Minibinder variants against an RNA 2',3'-cyclic phosphodiesterase

The target is an RNA 2',3'-cyclic phosphodiesterase from Eubacteriales. Its binding site is built mostly from strands and loops, with charged and polar side chains set among aromatic and aliphatic ones.

Target sequence: MRLFIGIDLPDKMKQNLFQLQSELRGYGVKGSWKAIENLHITLEFLGELESDAIPILTNSLSKVTSNHKPFNLSIKGLGAFPSLKKPNILWSALEENLILLHHLRDELHTELIKSGYNLEERPFKPHITLVSRPKLEAVDLAEFHTKKIGEFTVKDVVLFESRHIKGKLTYIDLFRVNLPLF

Starting design, a helical minibinder of 92 residues: SPSFFDSFEEAADEVLALADGDAKARLEKHFAEWKKIYVKISKAGGGKRKALYAKIDPVLLKMADVMLEVLEKAGDQEALDLVYEFVEEVYQ

In silico complex, binder last:
Amino acid sequence: MRLFIGIDLPDKMKQNLFQLQSELRGYGVKGSWKAIENLHITLEFLGELESDAIPILTNSLSKVTSNHKPFNLSIKGLGAFPSLKKPNILWSALEENLILLHHLRDELHTELIKSGYNLEERPFKPHITLVSRPKLEAVDLAEFHTKKIGEFTVKDVVLFESRHIKGKLTYIDLFRVNLPLF
Amino acid sequence: SPSFFDSFEEAADEVLALADGDAKARLEKHFAEWKKIYVKISKAGGGKRKALYAKIDPVLLKMADVMLEVLEKAGDQEALDLVYEFVEEVYQ
């Protein structure tokens, strides 16, 4: 099972990001577009794991998230990895409460390492992937840099399985845990 | 559990078995460079591992470009999606 932990987006944010993807297509941007239903924020990639890992992962999620209250994020602008000159990924940025988002992810990362998972030690760079291997044929994307997409409350964390169902890449919610209100 | 690097190596081996001609030669060259760096990562302590990540990631991305070229010709959408996920993991 290919597994990852992430934050799912409300339908309104997915619609707003899909509208951004449509505008980018209209400007002539090409590539492998993230399907609207698959738009998310990744917290941790877990790779290929056996199904017996799921109880350990769900216990770790429940333990870590019990220490974190819901918080707001803003989605704004357009960026690229590594850069807009030669992009491998175009993404939308996150703003507001990024310290809270980093604390949530870092505690999760630490807990999973303690549980014996061999995780990557790359810096966490929170973002929402819009398109992979974009081709920018002299397109000026400057107007998108400050475009406001929306804001939402992070209320839960999801354990996802990445699987193909009838040839379509599908993210399956295996476990969803709420952040406590108090 | 398999590391990110072990999973990528398996995918690269599978694509290499499909590749021919110039694409195969380019992938073999980048894969040999990638393997040398991966051996060093397995032996490195904390701070040195992060520096080695900065060296291996550009090689992995060059490999991914060749792998995507081969898989596009083969029409294997599921393998293409897997390689895109590896590229996303580099930028985590």

All structures and changes in binding here are computed, and none has been checked by experiment. Each variant is made from the parent, meaning the best design so far, and compared with it.

The first substitution is Asp57 to Trp in binder helix 3, where the aspartate forms a salt bridge with target Arg122. It makes predicted binding weaker. The tryptophan lies against target Glu120 and Arg122, but this packing apparently does not repay the lost charge pair. Asp57 stays.

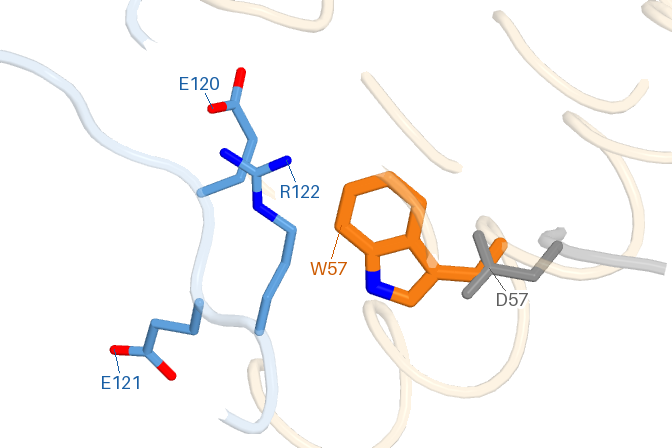
Asp57 to Trp, with the old side chain in gray, the new one in orange, and target Glu120, Glu121 and Arg122 in blue. Each close-up shows one of several predicted models, with close polar atoms joined by dashes; only those that persist from model to model count as bonds in the text.

Glu78 to Lys and Glu85 to Tyr come together in binder helix 4. Glu78 rests against target His164, while Glu85 pairs with target Arg2 and hydrogen bonds to Ser162. The combination is predicted to reduce affinity sharply. Lys78 still meets His164, and Tyr85 contacts target Arg2, Phe45 and the Gly47 backbone. Losing the Arg2 salt bridge is a plausible cause, though the charge reversal at position 78 may contribute. Neither is kept.

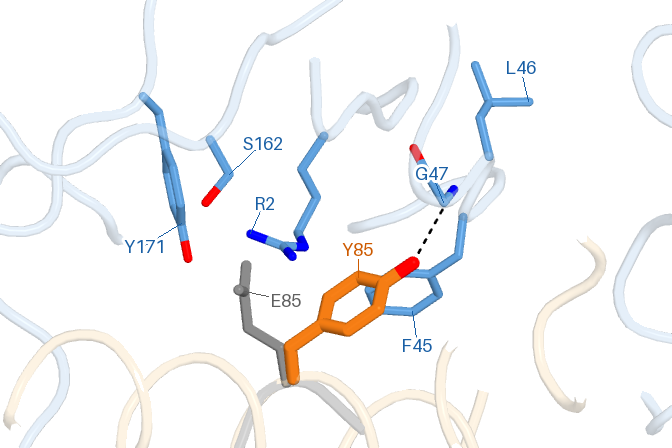
Glu85 to Tyr, with target Arg2, Phe45, Gly47 and Ser162.

Ser3 to Gln alters a residue in the binder's opening loop that only grazes target Asn118. Introduced into the parent, it produces essentially no change in computed binding. The glutamine makes the same faint contact, which suggests that its extra length finds little use. The parent stands.

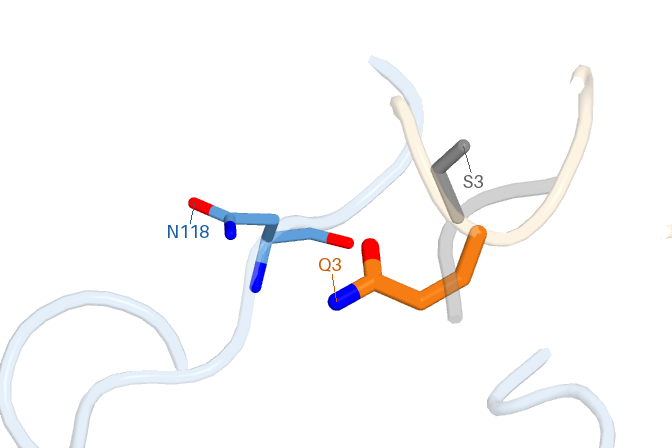
Ser3 to Gln beside target Asn118.

Ile41 to Val shortens a side chain in binder helix 2 that has no lasting contact with the target. Predicted affinity: improved. The valine has no such contact either. Elsewhere, binder Glu72, Val87 and Glu88 gain packing against target Arg133, Ile89 and Phe45, respectively, and Glu88 loses a salt bridge to target Lys34. The effect may be indirect, since contacts at position 41 do not explain it. Val41 is carried forward.

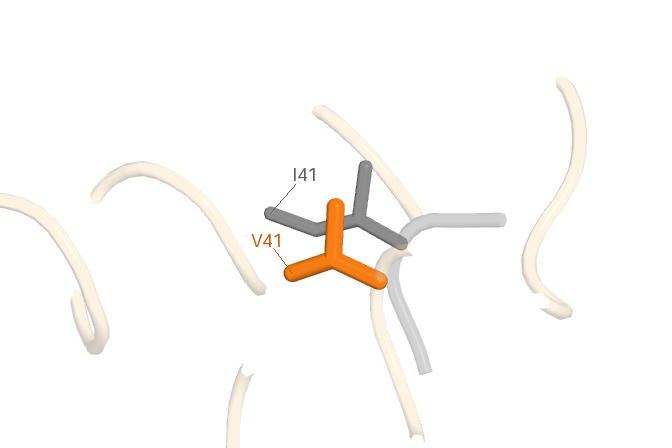
Ile41 to Val, with no target residue near enough to draw.

The next variant combines Leu68 to Ile with Glu89 to Leu. Leu68 leans on target Arg133, and Glu89 pairs with target Arg2 while touching Phe45. One would expect this variant to bind far more weakly than the parent. Ile68 scarcely reaches Arg133, and Leu89 keeps Phe45 but gives up the salt bridge. Either loss could matter, and both substitutions are dropped.

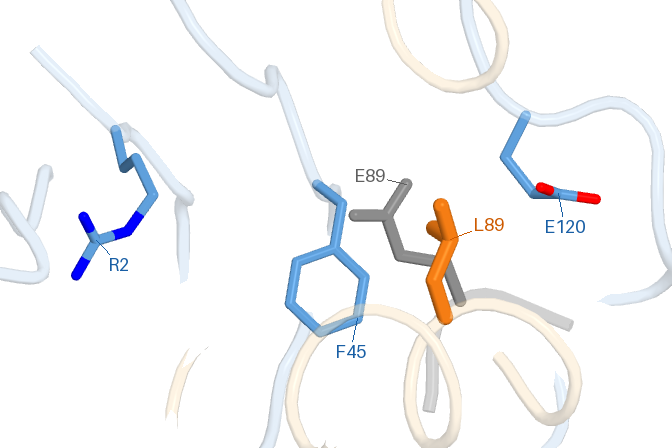
Glu89 to Leu, with target Arg2, Phe45 and Glu120.

Asp81 to Phe replaces a helix 4 residue that hydrogen bonds to target His164 and sits against both His164 and Leu169. With it in place, the modelled engagement of the target is far worse. The ring retains only Leu169, so the small polar group probably supplies a hold on His164 that hydrophobic bulk cannot. Asp81 stays.

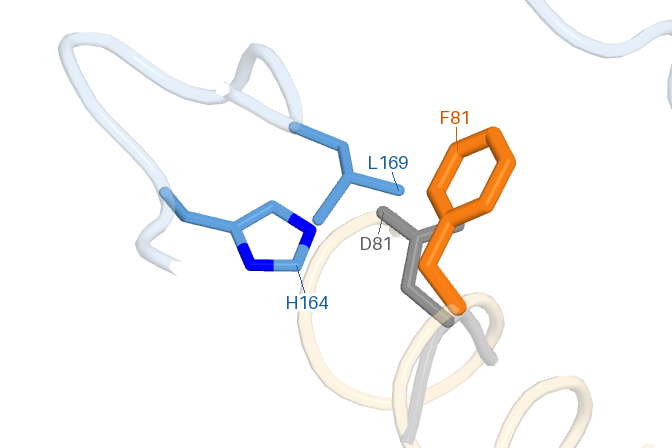
Asp81 to Phe, with target His164 and Leu169.

Ser7 to Glu in helix 1 is paired with Val90 to Ile in helix 4. Ser7 has no stable target contact, and Val90 just brushes target Arg122. Together they make predicted binding stronger. Glu7 forms a salt bridge with target Arg2 and a hydrogen bond to the backbone of target Glu48, despite that residue's like charge. Ile90 gains a backbone hydrogen bond with Arg122. Either new interaction could help, and both substitutions enter the parent.

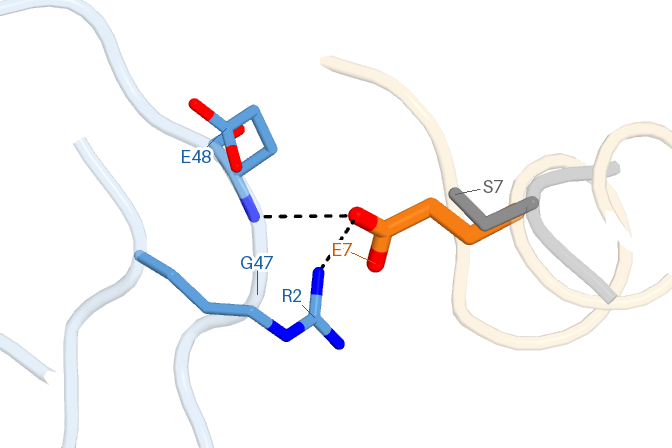
Ser7 to Glu, with target Arg2, Gly47 and Glu48.

Ala64 to Leu comes with Gln92 to Phe. Ala64, in helix 3, makes no persistent target contact. The terminal Gln92 touches target Phe45 and hydrogen bonds to the backbones of target Leu43 and Lys125. Compared with the parent, the pair is predicted to reduce affinity. Leu64 finds no partner, while Phe92 keeps the Lys125 bond and spreads over target Thr42, Leu43, Phe45, Arg105, Glu120 and Phe124. The lost Leu43 hydrogen bond may outweigh that packing, or Leu64 may disturb the binder itself. Neither is kept.

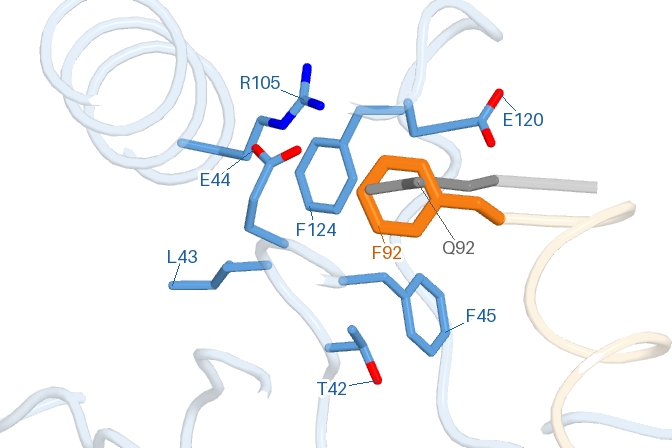
Gln92 to Phe among target Thr42, Leu43, Phe45, Arg105, Glu120 and Phe124.

Tyr84 to His changes a helix 4 ring that lies against target Ser32, Ser132 and Arg133. In the parent, it produces no appreciable change in computed binding. Histidine keeps these neighbours and adds a hydrogen bond to Ser32, so either polar ring seems adequate. Tyr84 stays.

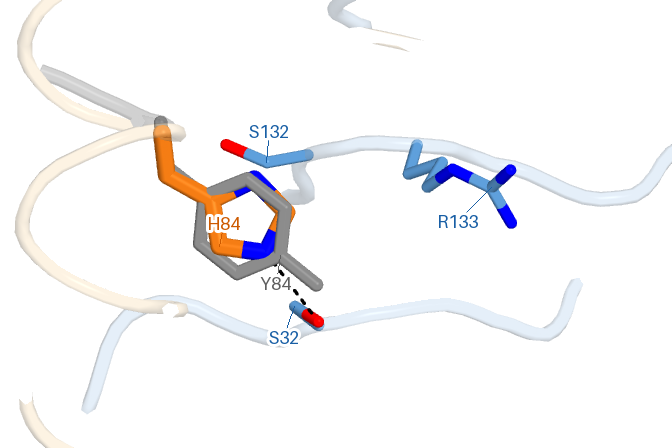
Tyr84 to His, with target Ser32, Ser132 and Arg133.

Tyr53 to Val trims a helix 3 residue that contacts target Glu121 and Arg122. Predicted affinity: improved. Valine touches only Arg122, while binder Arg49 gains a salt bridge with target Glu120 and binder Lys50 settles against Glu121. The smaller side chain may let the helix fit this loop better, even though binder Ile90 loses its backbone bond with Arg122. Val53 is carried forward.

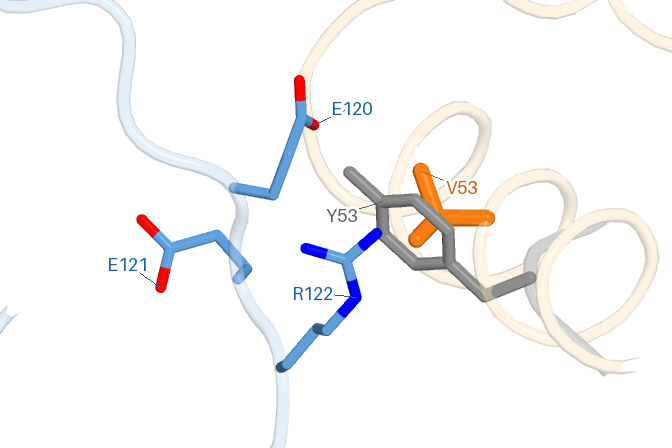
Tyr53 to Val, with target Glu120, Glu121 and Arg122.

Glu7 to Tyr is combined with Glu72 to Asp. Glu7 holds target Arg2 and the Glu48 backbone, while Glu72 lies along target Arg133 and pairs with its charge. One would expect this variant to bind more weakly than the parent. Tyr7 keeps the backbone bond and touches Glu48 but loses the Arg2 salt bridge. Asp72 keeps its charge pair without the packing, and binder Asp65 loses a salt bridge to Arg133. A looser hold on either arginine could be responsible. Both substitutions are dropped.

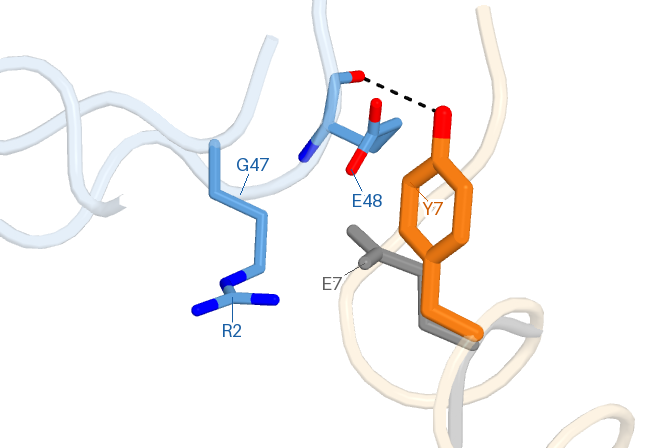
Glu7 to Tyr, with target Arg2, Gly47 and Glu48.

Phe4 to Trp comes with Glu88 to His. Phe4 rests on target Arg122. Glu88 sits against target Phe45, Ile89 and Thr129 and hydrogen bonds to His127 and Thr129. With both in place, the target is predicted to be engaged far worse than by the parent. Trp4 only skims target Glu120 and Arg122. His88 bonds to target Ser132 instead of the earlier partners and leaves Phe45. Poorer fit at either position could explain the drop, and neither is kept.

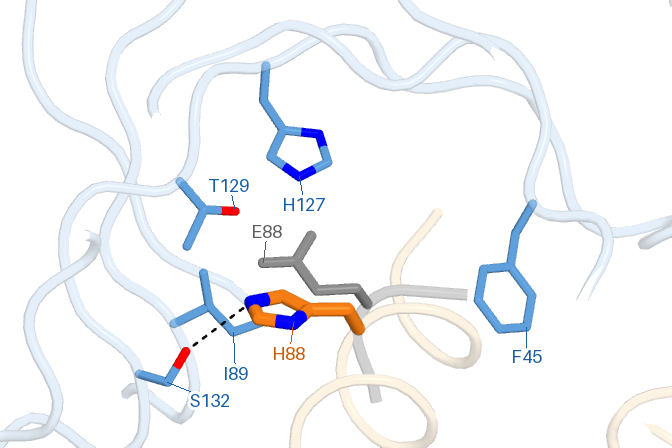
Glu88 to His, with target Phe45, Ile89, His127, Thr129 and Ser132.

Glu7 to Gln, on its own, neutralizes the residue that pairs with target Arg2 and bonds to the Glu48 backbone. It makes predicted binding weaker. Glutamine keeps the backbone bond and lies against target Gly47 and Glu48, but the salt bridge is gone. Because the size hardly changes, this points to the charge as the useful feature, consistent with the Tyr7 variant. Glu7 stays.

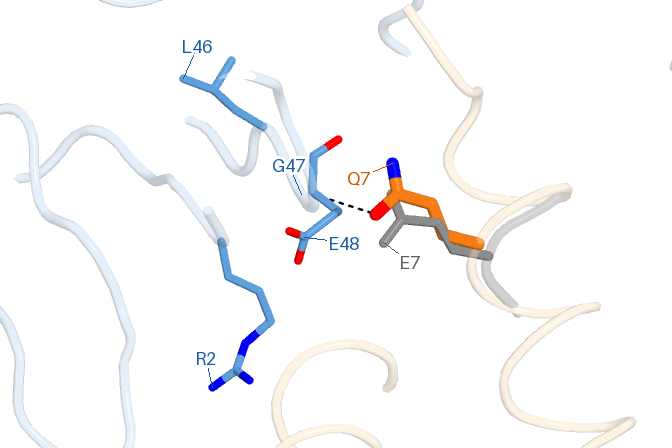
Glu7 to Gln, with target Arg2, Leu46, Gly47 and Glu48.

Pro2 to Arg changes a binder loop residue in glancing contact with target Glu48. It is predicted to leave affinity about where it was. The arginine merely brushes target Asn118 and forms no salt bridge, which probably explains why the added charge does little. The parent stands.

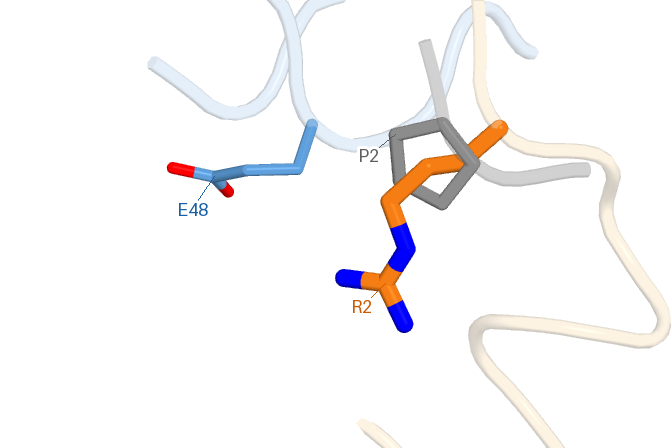
Pro2 to Arg, with target Glu48.

Leu68 to Tyr puts a ring at a helix 3 position that leans on target Arg133. Introduced into the parent, it produces little net change in computed binding. Tyrosine maintains that packing, perhaps offsetting the Arg133 salt bridge lost by binder Asp65 and the packing lost by binder Glu72. Leu68 stays.

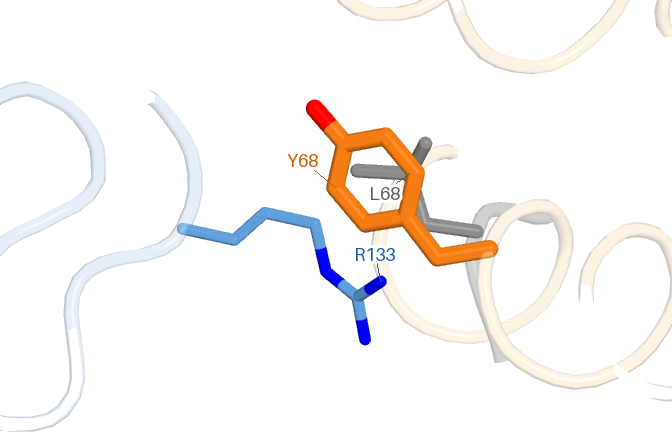
Leu68 to Tyr beside target Arg133.

The best design of the series carries Ser7 to Glu, Ile41 to Val, Tyr53 to Val and Val90 to Ile. Its predicted binding is far better than that of the starting design, and its interface is modelled with confidence.

Final sequence: SPSFFDEFEEAADEVLALADGDAKARLEKHFAEWKKIYVKVSKAGGGKRKALVAKIDPVLLKMADVMLEVLEKAGDQEALDLVYEFVEEIYQ

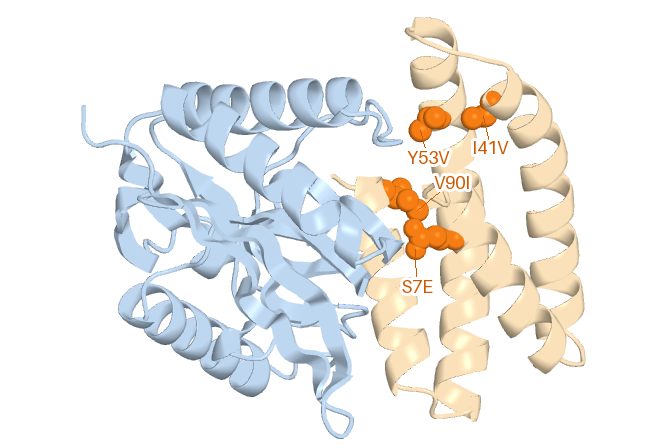
The final complex, with the target in pale blue, the binder in pale orange and the side chains that differ from the start as orange spheres.

The predictions favor a binder that meets this target's arginines with acidic side chains: Glu7 and Glu85 at target Arg2, Asp57 at target Arg122, and Asp65 and Glu72 at target Arg133. Helix 4 carries much of the interface, with Asp81 bonding to target His164, Glu88 bonding to target His127 and Thr129, and Glu89 against target Phe45. Single substitutions support the acids at binder positions 7, 57 and 81, whereas the evidence at 72, 85, 88 and 89 comes from paired changes. Binder Asp65 is untested, as is Tyr91, which lies against target Phe81, Pro82, Asn88 and Ile89.

Around these contacts, the predictions favor valine at binder positions 41 and 53. They accept Leu or Tyr at 68 and Tyr or His at 84, and are indifferent to the changes tried at 2 and 3. They argue against trading a salt bridge or hydrogen bond for a bulky hydrophobic side chain, even one that touches more of the target.